# A minibinder against a Ruminococcus exonuclease

The binder covers a largely helical surface of a Ruminococcus exonuclease, where hydrophobic side chains lie between arginines, and initially reaches along the target's C-terminal stretch. All structures and outcomes here are computational predictions, untested by experiment.

Target sequence: MHMQGNKIVLDLEFTPIRDPDLQAVARSEILEIGAVKLNEQNAVLEEFQTYVKPQYSRVLPRVTVLTGITEETVATAPSYAEAMANFTDWIGSDCRSRFYTWSNSDQNVILNEADLKEQSLHDMFYTHWVDLQRLHQRMYGFTRQMNLTNALGSMQIYFEGTEHGALADARNTAKILKRLSNLQDVRERIQQSHITYNDSQSHGFTMGLVFKKK

Starting binder, 71 residues: GRTPAQRAEDRRLFAETKQLFLGVIQAQLDGDRAEAQRLTRQVIDIRARTTSREVALYANNAINFLNVPLD

Here is the predicted structure of the unmutated complex.
Amino acid sequence: MHMQGNKIVLDLEFTPIRDPDLQAVARSEILEIGAVKLNEQNAVLEEFQTYVKPQYSRVLPRVTVLTGITEETVATAPSYAEAMANFTDWIGSDCRSRFYTWSNSDQNVILNEADLKEQSLHDMFYTHWVDLQRLHQRMYGFTRQMNLTNALGSMQIYFEGTEHGALADARNTAKILKRLSNLQDVRERIQQSHITYNDSQSHGFTMGLVFKKK
Amino acid sequence: GRTPAQRAEDRRLFAETKQLFLGVIQAQLDGDRAEAQRLTRQVIDIRARTTSREVALYANNAINFLNVPLD
């Protein structure tokens, strides 16, 4: 049965947890949540952004260089519990939402921080999320996953906003989702793909995909 | 290693899988759900029968991307 619902495209910024005892449970704390809500036709309905105040971690200098987020940025931000409650309320429970990220790690970041802080989350966060980075790789047969900027460039999609802002990254991820949902464009891309069978590289120098033995 | 006959079959199945992938997309564009399902089942059959890692992976990519609902 196919259920209609909104698409939630999200991105996170986070800082490493440095305490070894806490690292057994969670490796990072969220600093920012950015998300875009799309309808079934991929029209933008709403956007969401919040900073999050870490409980155990400092904003590391390298995280500030990458994201622009400082200790001052998050000093008055809501706690993890408050931010997740606000995010959950924004998502809504009226229909089944589907989650999309450029990497499958964002779900684990959320769930592991919830475990660390003994925070209950809505069941929606435990569903199967779509990893758009992996989908993009598999669809075009790349041997390596691309970061968001490179994937946008490869599709001739201009990056909008400031790179490594959570909402900006979520918006740009949604552009890729919209492109991948256009079956005519995907069909043309696959037809023009250079991916062919390559039996001349049976000695481990495959231009395509390699499965590891278990 | 694979024999020349096995490599020839692998090339044939890879090409067939690509054509089926394009066919399923076209069926979805046409709104022809029954044709999309029929062609998807053929990709699944190739995946189940092939001994080629490259053919199996490409078939898996097609199935996962298209996500055609089956009975």

Each mutant is made from, and compared with, the reference, meaning the best design so far. Changes always refer to the binder and carry forward only where stated.

## Helix 3 and the hydrophobic patch

The double mutant R53K, F65S performs about like the starting design in silico. Arg53 lies against target Phe211, while Phe65 meets target Leu135, Met139, Leu183 and Val186. Lysine finds no steady partner and serine only grazes target Arg138. The binder adopts a different pose, which may offset these losses.

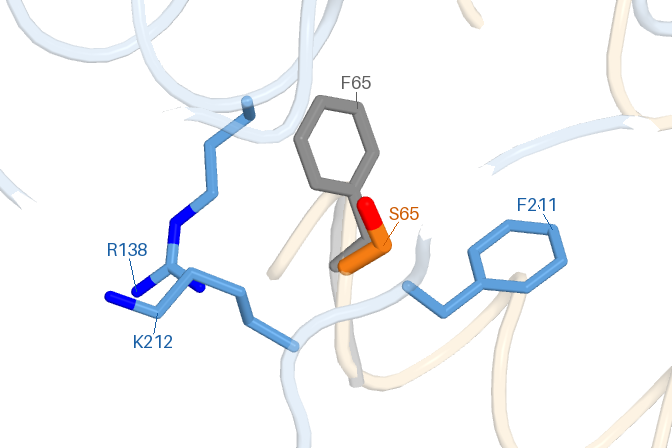
F65S near target Arg138, Phe211 and Lys212, with the old binder laid onto the new pose, the old side chain gray, the new one orange and target residues blue. Throughout, dashed lines are the polar contacts of just the one model drawn; the text counts only contacts that most of the models share.

Y58F is predicted to bind more tightly and becomes the reference. Tyrosine only brushes target Ile190, whereas phenylalanine rests against target Arg138. The pose shifts, bringing binder Phe21 onto target Leu135 and binder Lys18 onto target Ile195. Without its hydroxyl, the ring may be easier to bury.

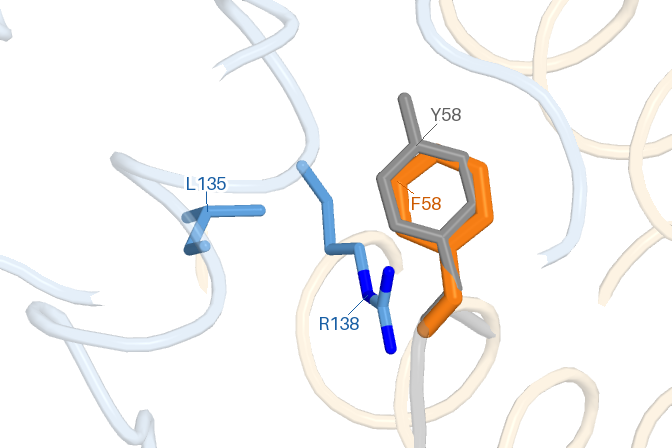
Y58F with target Leu135 and Arg138, the old binder laid onto the new pose.

## The middle of helix 1

K18V underperforms in silico. Lys18 hydrogen-bonds to target Ser193 and the backbone of Ile190, and lies along Ile190 and Ile195. Valine, in a different pose, keeps only nonpolar contact with Ile190, suggesting that lysine's reach and hydrogen bonds help hold this reference in place.

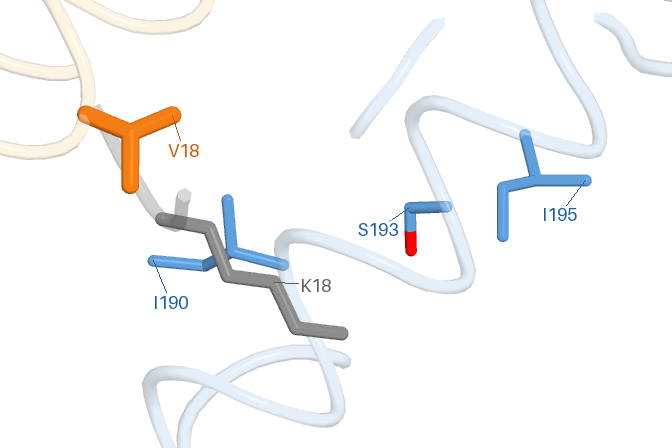
K18V with target Ile190, Ser193 and Ile195.

## Helix 2 and the following loop

Together, I44V and S52A leave predicted binding essentially unchanged. Position 44 has no steady target contact with either side chain. In the loop, alanine gives up serine's hydrogen bond to target Tyr197 but still sits against that residue, so the bond appears dispensable.

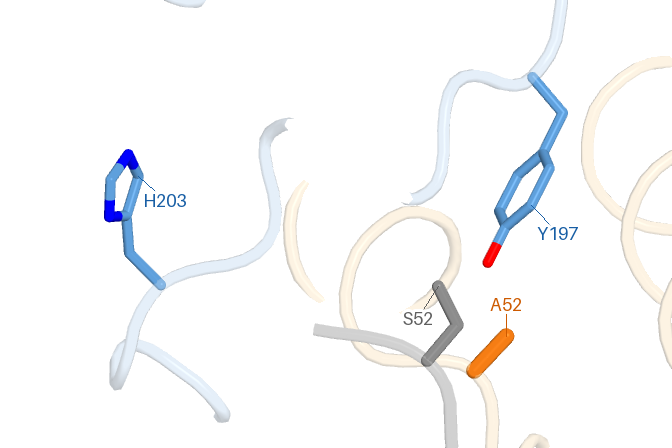
S52A with target Tyr197 and His203.

R47D is computed to be unfavorable. Arg47 leans on target Met207, despite the like charge of target Lys213 nearby. Aspartate removes that repulsion but makes no lasting contact, and binder Thr51 and Arg53 lose interactions with target Phe205. The long side chain's packing probably outweighs its charge penalty.

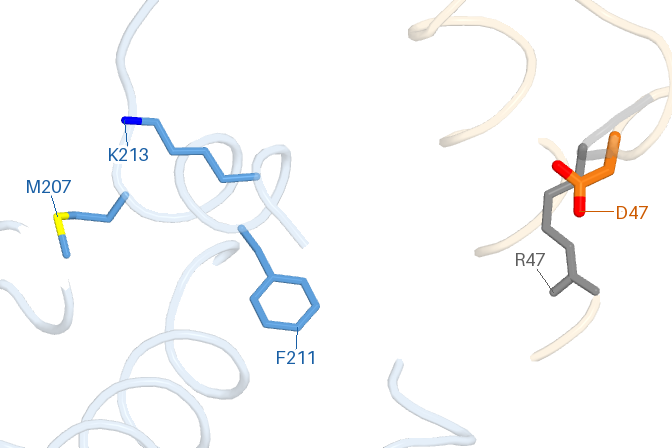
R47D with target Met207, Phe211 and Lys213.

## Helix 3 along the target's strand

N61H makes little difference to predicted binding. Asn61 touches target Asp131 and hydrogen-bonds to its backbone. Histidine does the same, adding a bond to the backbone of target Trp129 and contact with Val130. However, the pose shifts and binder Asp10 leaves target Tyr197, so gains and losses may cancel.

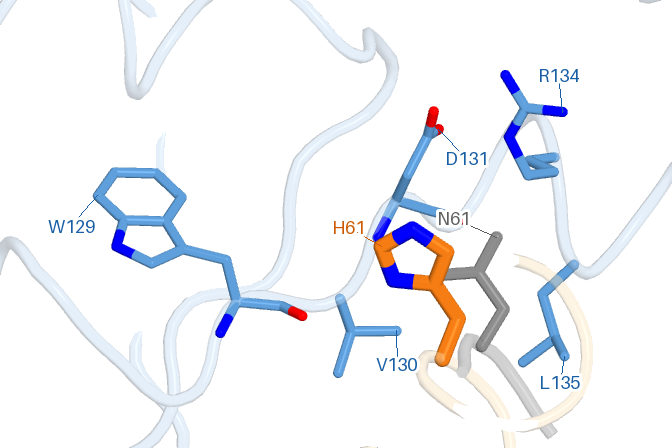
N61H with target Trp129, Val130, Asp131, Arg134 and Leu135.

The N64T mutant is expected to be a weaker binder. Asn64 sits against target His128 and Trp129 and hydrogen-bonds to the Trp129 backbone. Threonine touches His128 and Val130 but lacks that bond, plausibly because its hydroxyl cannot reach as far as the amide.

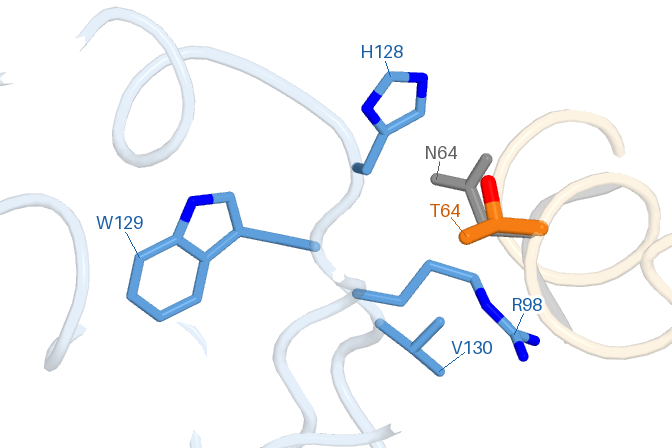
N64T with target Arg98, His128, Trp129 and Val130.

Combining R53K with N61V underperforms in silico. Arg53 in this reference contacts target His203 and Phe205, with a backbone hydrogen bond to His203, and lysine retains none of this. Valine, whose side chain cannot hydrogen-bond, leaves target Asp131 for Leu135 as the pose shifts. Either change could be responsible.

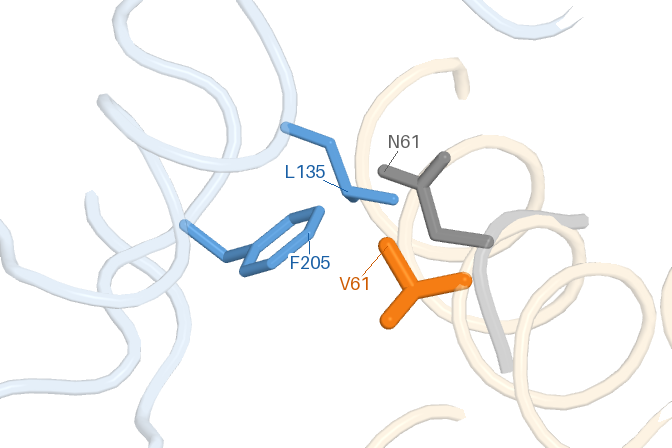
N61V with target Leu135 and Phe205, the old binder laid onto the new pose.

## The ends of helix 3 and the preceding loop

E54L is predicted to bind far more weakly. Glu54 forms a salt bridge with target Arg138 and also lies against Tyr197. With leucine, the binder cannot be placed reliably on the target. Loss of the charge pair is a likely cause.

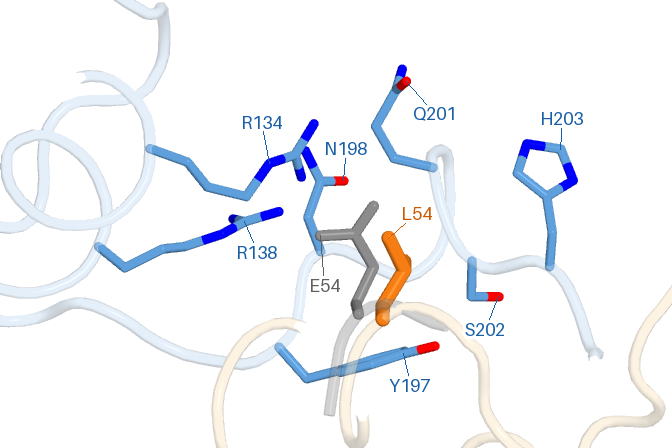
E54L laid onto the earlier design's pose, with target residues including Arg134, Arg138 and Tyr197.

The loop change T51S is computed to be neutral. Thr51 makes a backbone-to-backbone hydrogen bond with target Phe205, whereas serine has no persistent contact. Binder Arg11 also loses its salt bridge to target Asp199, so these particular links to the C-terminal stretch seem to contribute little.

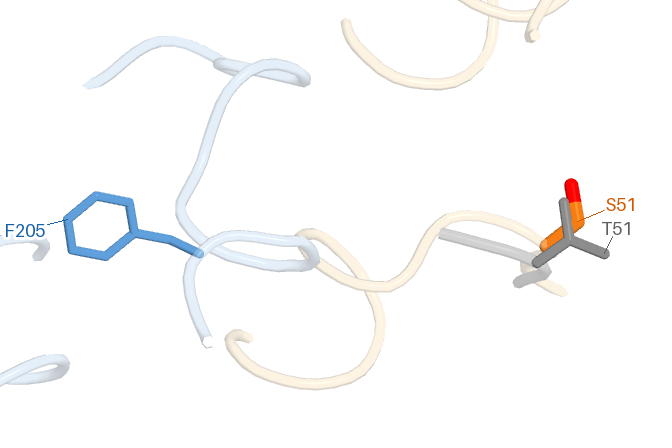
T51S with target Phe205.

L66Y roughly matches the reference in silico. Leucine skims target Leu183, and tyrosine is similarly peripheral beside target Arg98. The pose shifts, with binder Phe58 gaining target Leu135 and binder Asp10 losing target Tyr197, apparently an even trade.

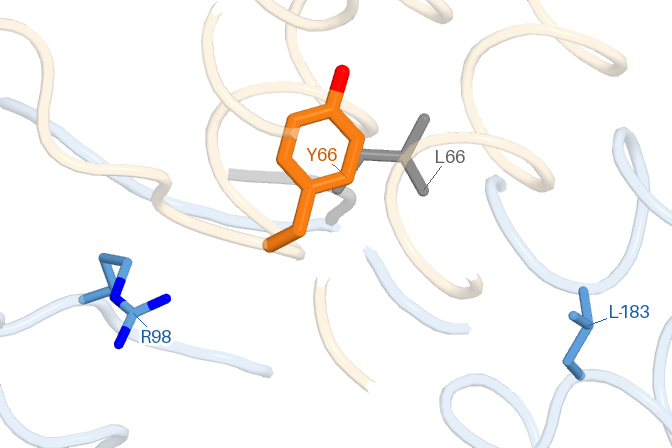
L66Y with target Arg98 and Leu183.

E54M is computed to be strongly unfavorable. Methionine is long and flexible but cannot replace glutamate's salt bridge to target Arg138, and again no dependable binding arrangement emerges. The shared result for leucine and methionine suggests that this position needs its carboxylate.

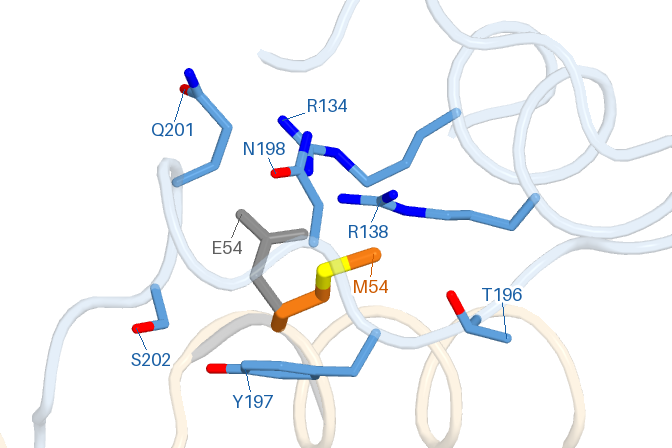
E54M laid onto the earlier design's pose, with target residues including Arg134, Arg138 and Tyr197.

With F65M, the design is expected to be a much weaker binder. Phe65 in this reference nestles among target Val130, Leu135 and Leu180, while the mutant's placement is uncertain. A broad, rigid ring may fill this patch better than a flexible chain. Serine is tolerated here in the starting design, but alongside R53K and in another pose, so the need for a ring seems to depend on context.

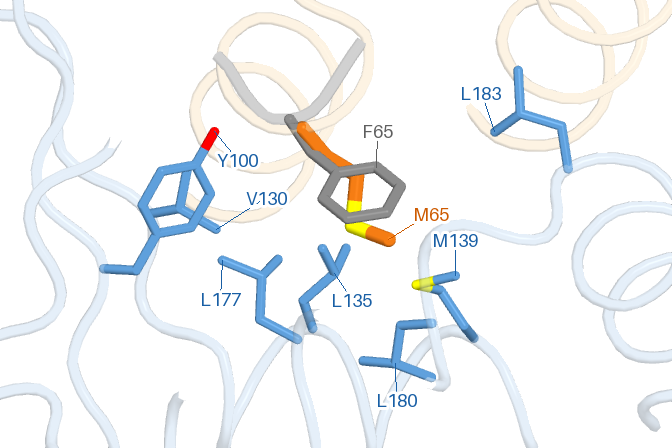
F65M laid onto the earlier design's pose, with target residues including Val130, Leu135 and Leu180.

## Helices 1 and 3 around the hydrophobic patch

I25K outperforms the reference by a wide margin in silico and replaces it. Ile25 rests on target Leu183 and Arg187. Lysine keeps the Leu183 contact and extends to target Ser181, hydrogen-bonding to its backbone. A hydrocarbon stem with a polar tip seems well suited to this edge of the patch. The pose also shifts: binder Leu22 gains target Leu183 and Val186, binder Lys18 meets target Met139, and binder Asp10 releases target Tyr197.

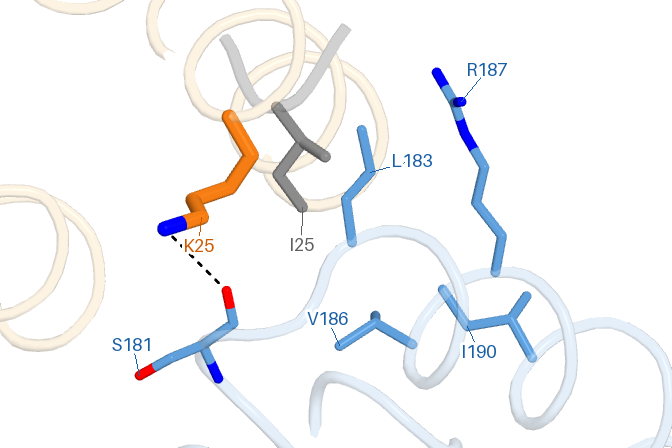
I25K with target Ser181, Leu183, Val186, Arg187 and Ile190.

Predicted binding holds steady with L29E. Both leucine and glutamate lie against target Leu183. Glutamate's methylene groups may supply enough contact while its charge stays in solvent.

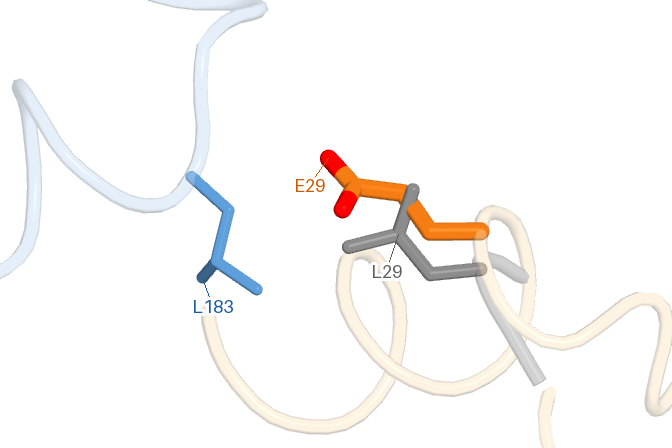
L29E with target Leu183.

The double mutant K18V, N61D is predicted to bind more tightly, and both changes are kept. Lys18 now touches target Met139 and Ile190, and valine retains Met139. Asp61 preserves asparagine's contact and backbone hydrogen bond with target Asp131 and adds a salt bridge to target Arg134. Binder Glu54 loses its own bridge to Arg134, while binder Asn67 gains a hydrogen bond to target Arg98.

The new charge pair is a plausible benefit, and valine may cost less now that Lys18 has already lost its earlier hydrogen bonds. Neither change is tested alone on this reference, so the gain belongs to the pair.

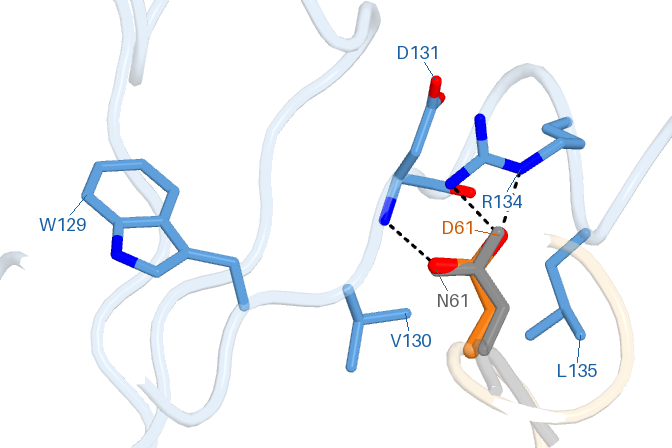
N61D with target Trp129, Val130, Asp131, Arg134 and Leu135.

## The whole interface

The best design overall carries K18V, I25K, Y58F and N61D. It far outperforms the starting design in silico, and its interface is predicted with confidence.

Final binder: GRTPAQRAEDRRLFAETVQLFLGVKQAQLDGDRAEAQRLTRQVIDIRARTTSREVALFANDAINFLNVPLD

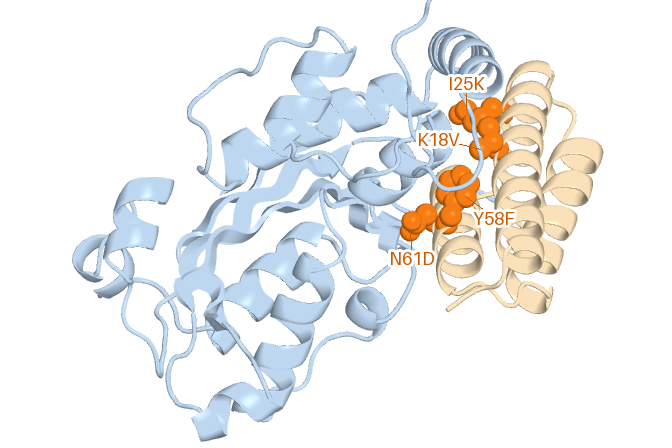
The final complex, with the target pale blue, the binder pale orange and side chains that differ from the start as orange spheres.

The predictions favor a hydrophobic center built from binder helices 1 and 3. Phe65 sits among target Tyr100, Val130, Leu132, Leu135 and Leu180, and Phe58, preferred over tyrosine, covers target Leu135, Arg138 and Met139. On helix 1, Val18 and Phe21 meet target Met139, while Leu22 lies along the target helix from Leu183 to Ile190.

Around that center, they favor polar side chains with specific partners: lysine at binder position 25 for the backbone of target Ser181, glutamate at 54 for target Arg138, and asparagine at 64 for the backbone of target Trp129. Position 61 appears to suit a residue that hydrogen-bonds to the target's Asp131 backbone, with aspartate also reaching Arg134.

The changes to avoid, by these predictions, are hydrophobic replacements for Glu54, methionine at 65 and threonine at 64. R47D and K18V on its own are also unfavorable in the pose that engages the target's C-terminal stretch. Binder positions 29, 44, 51, 52 and 66 tolerate the changes tried without any computed gain.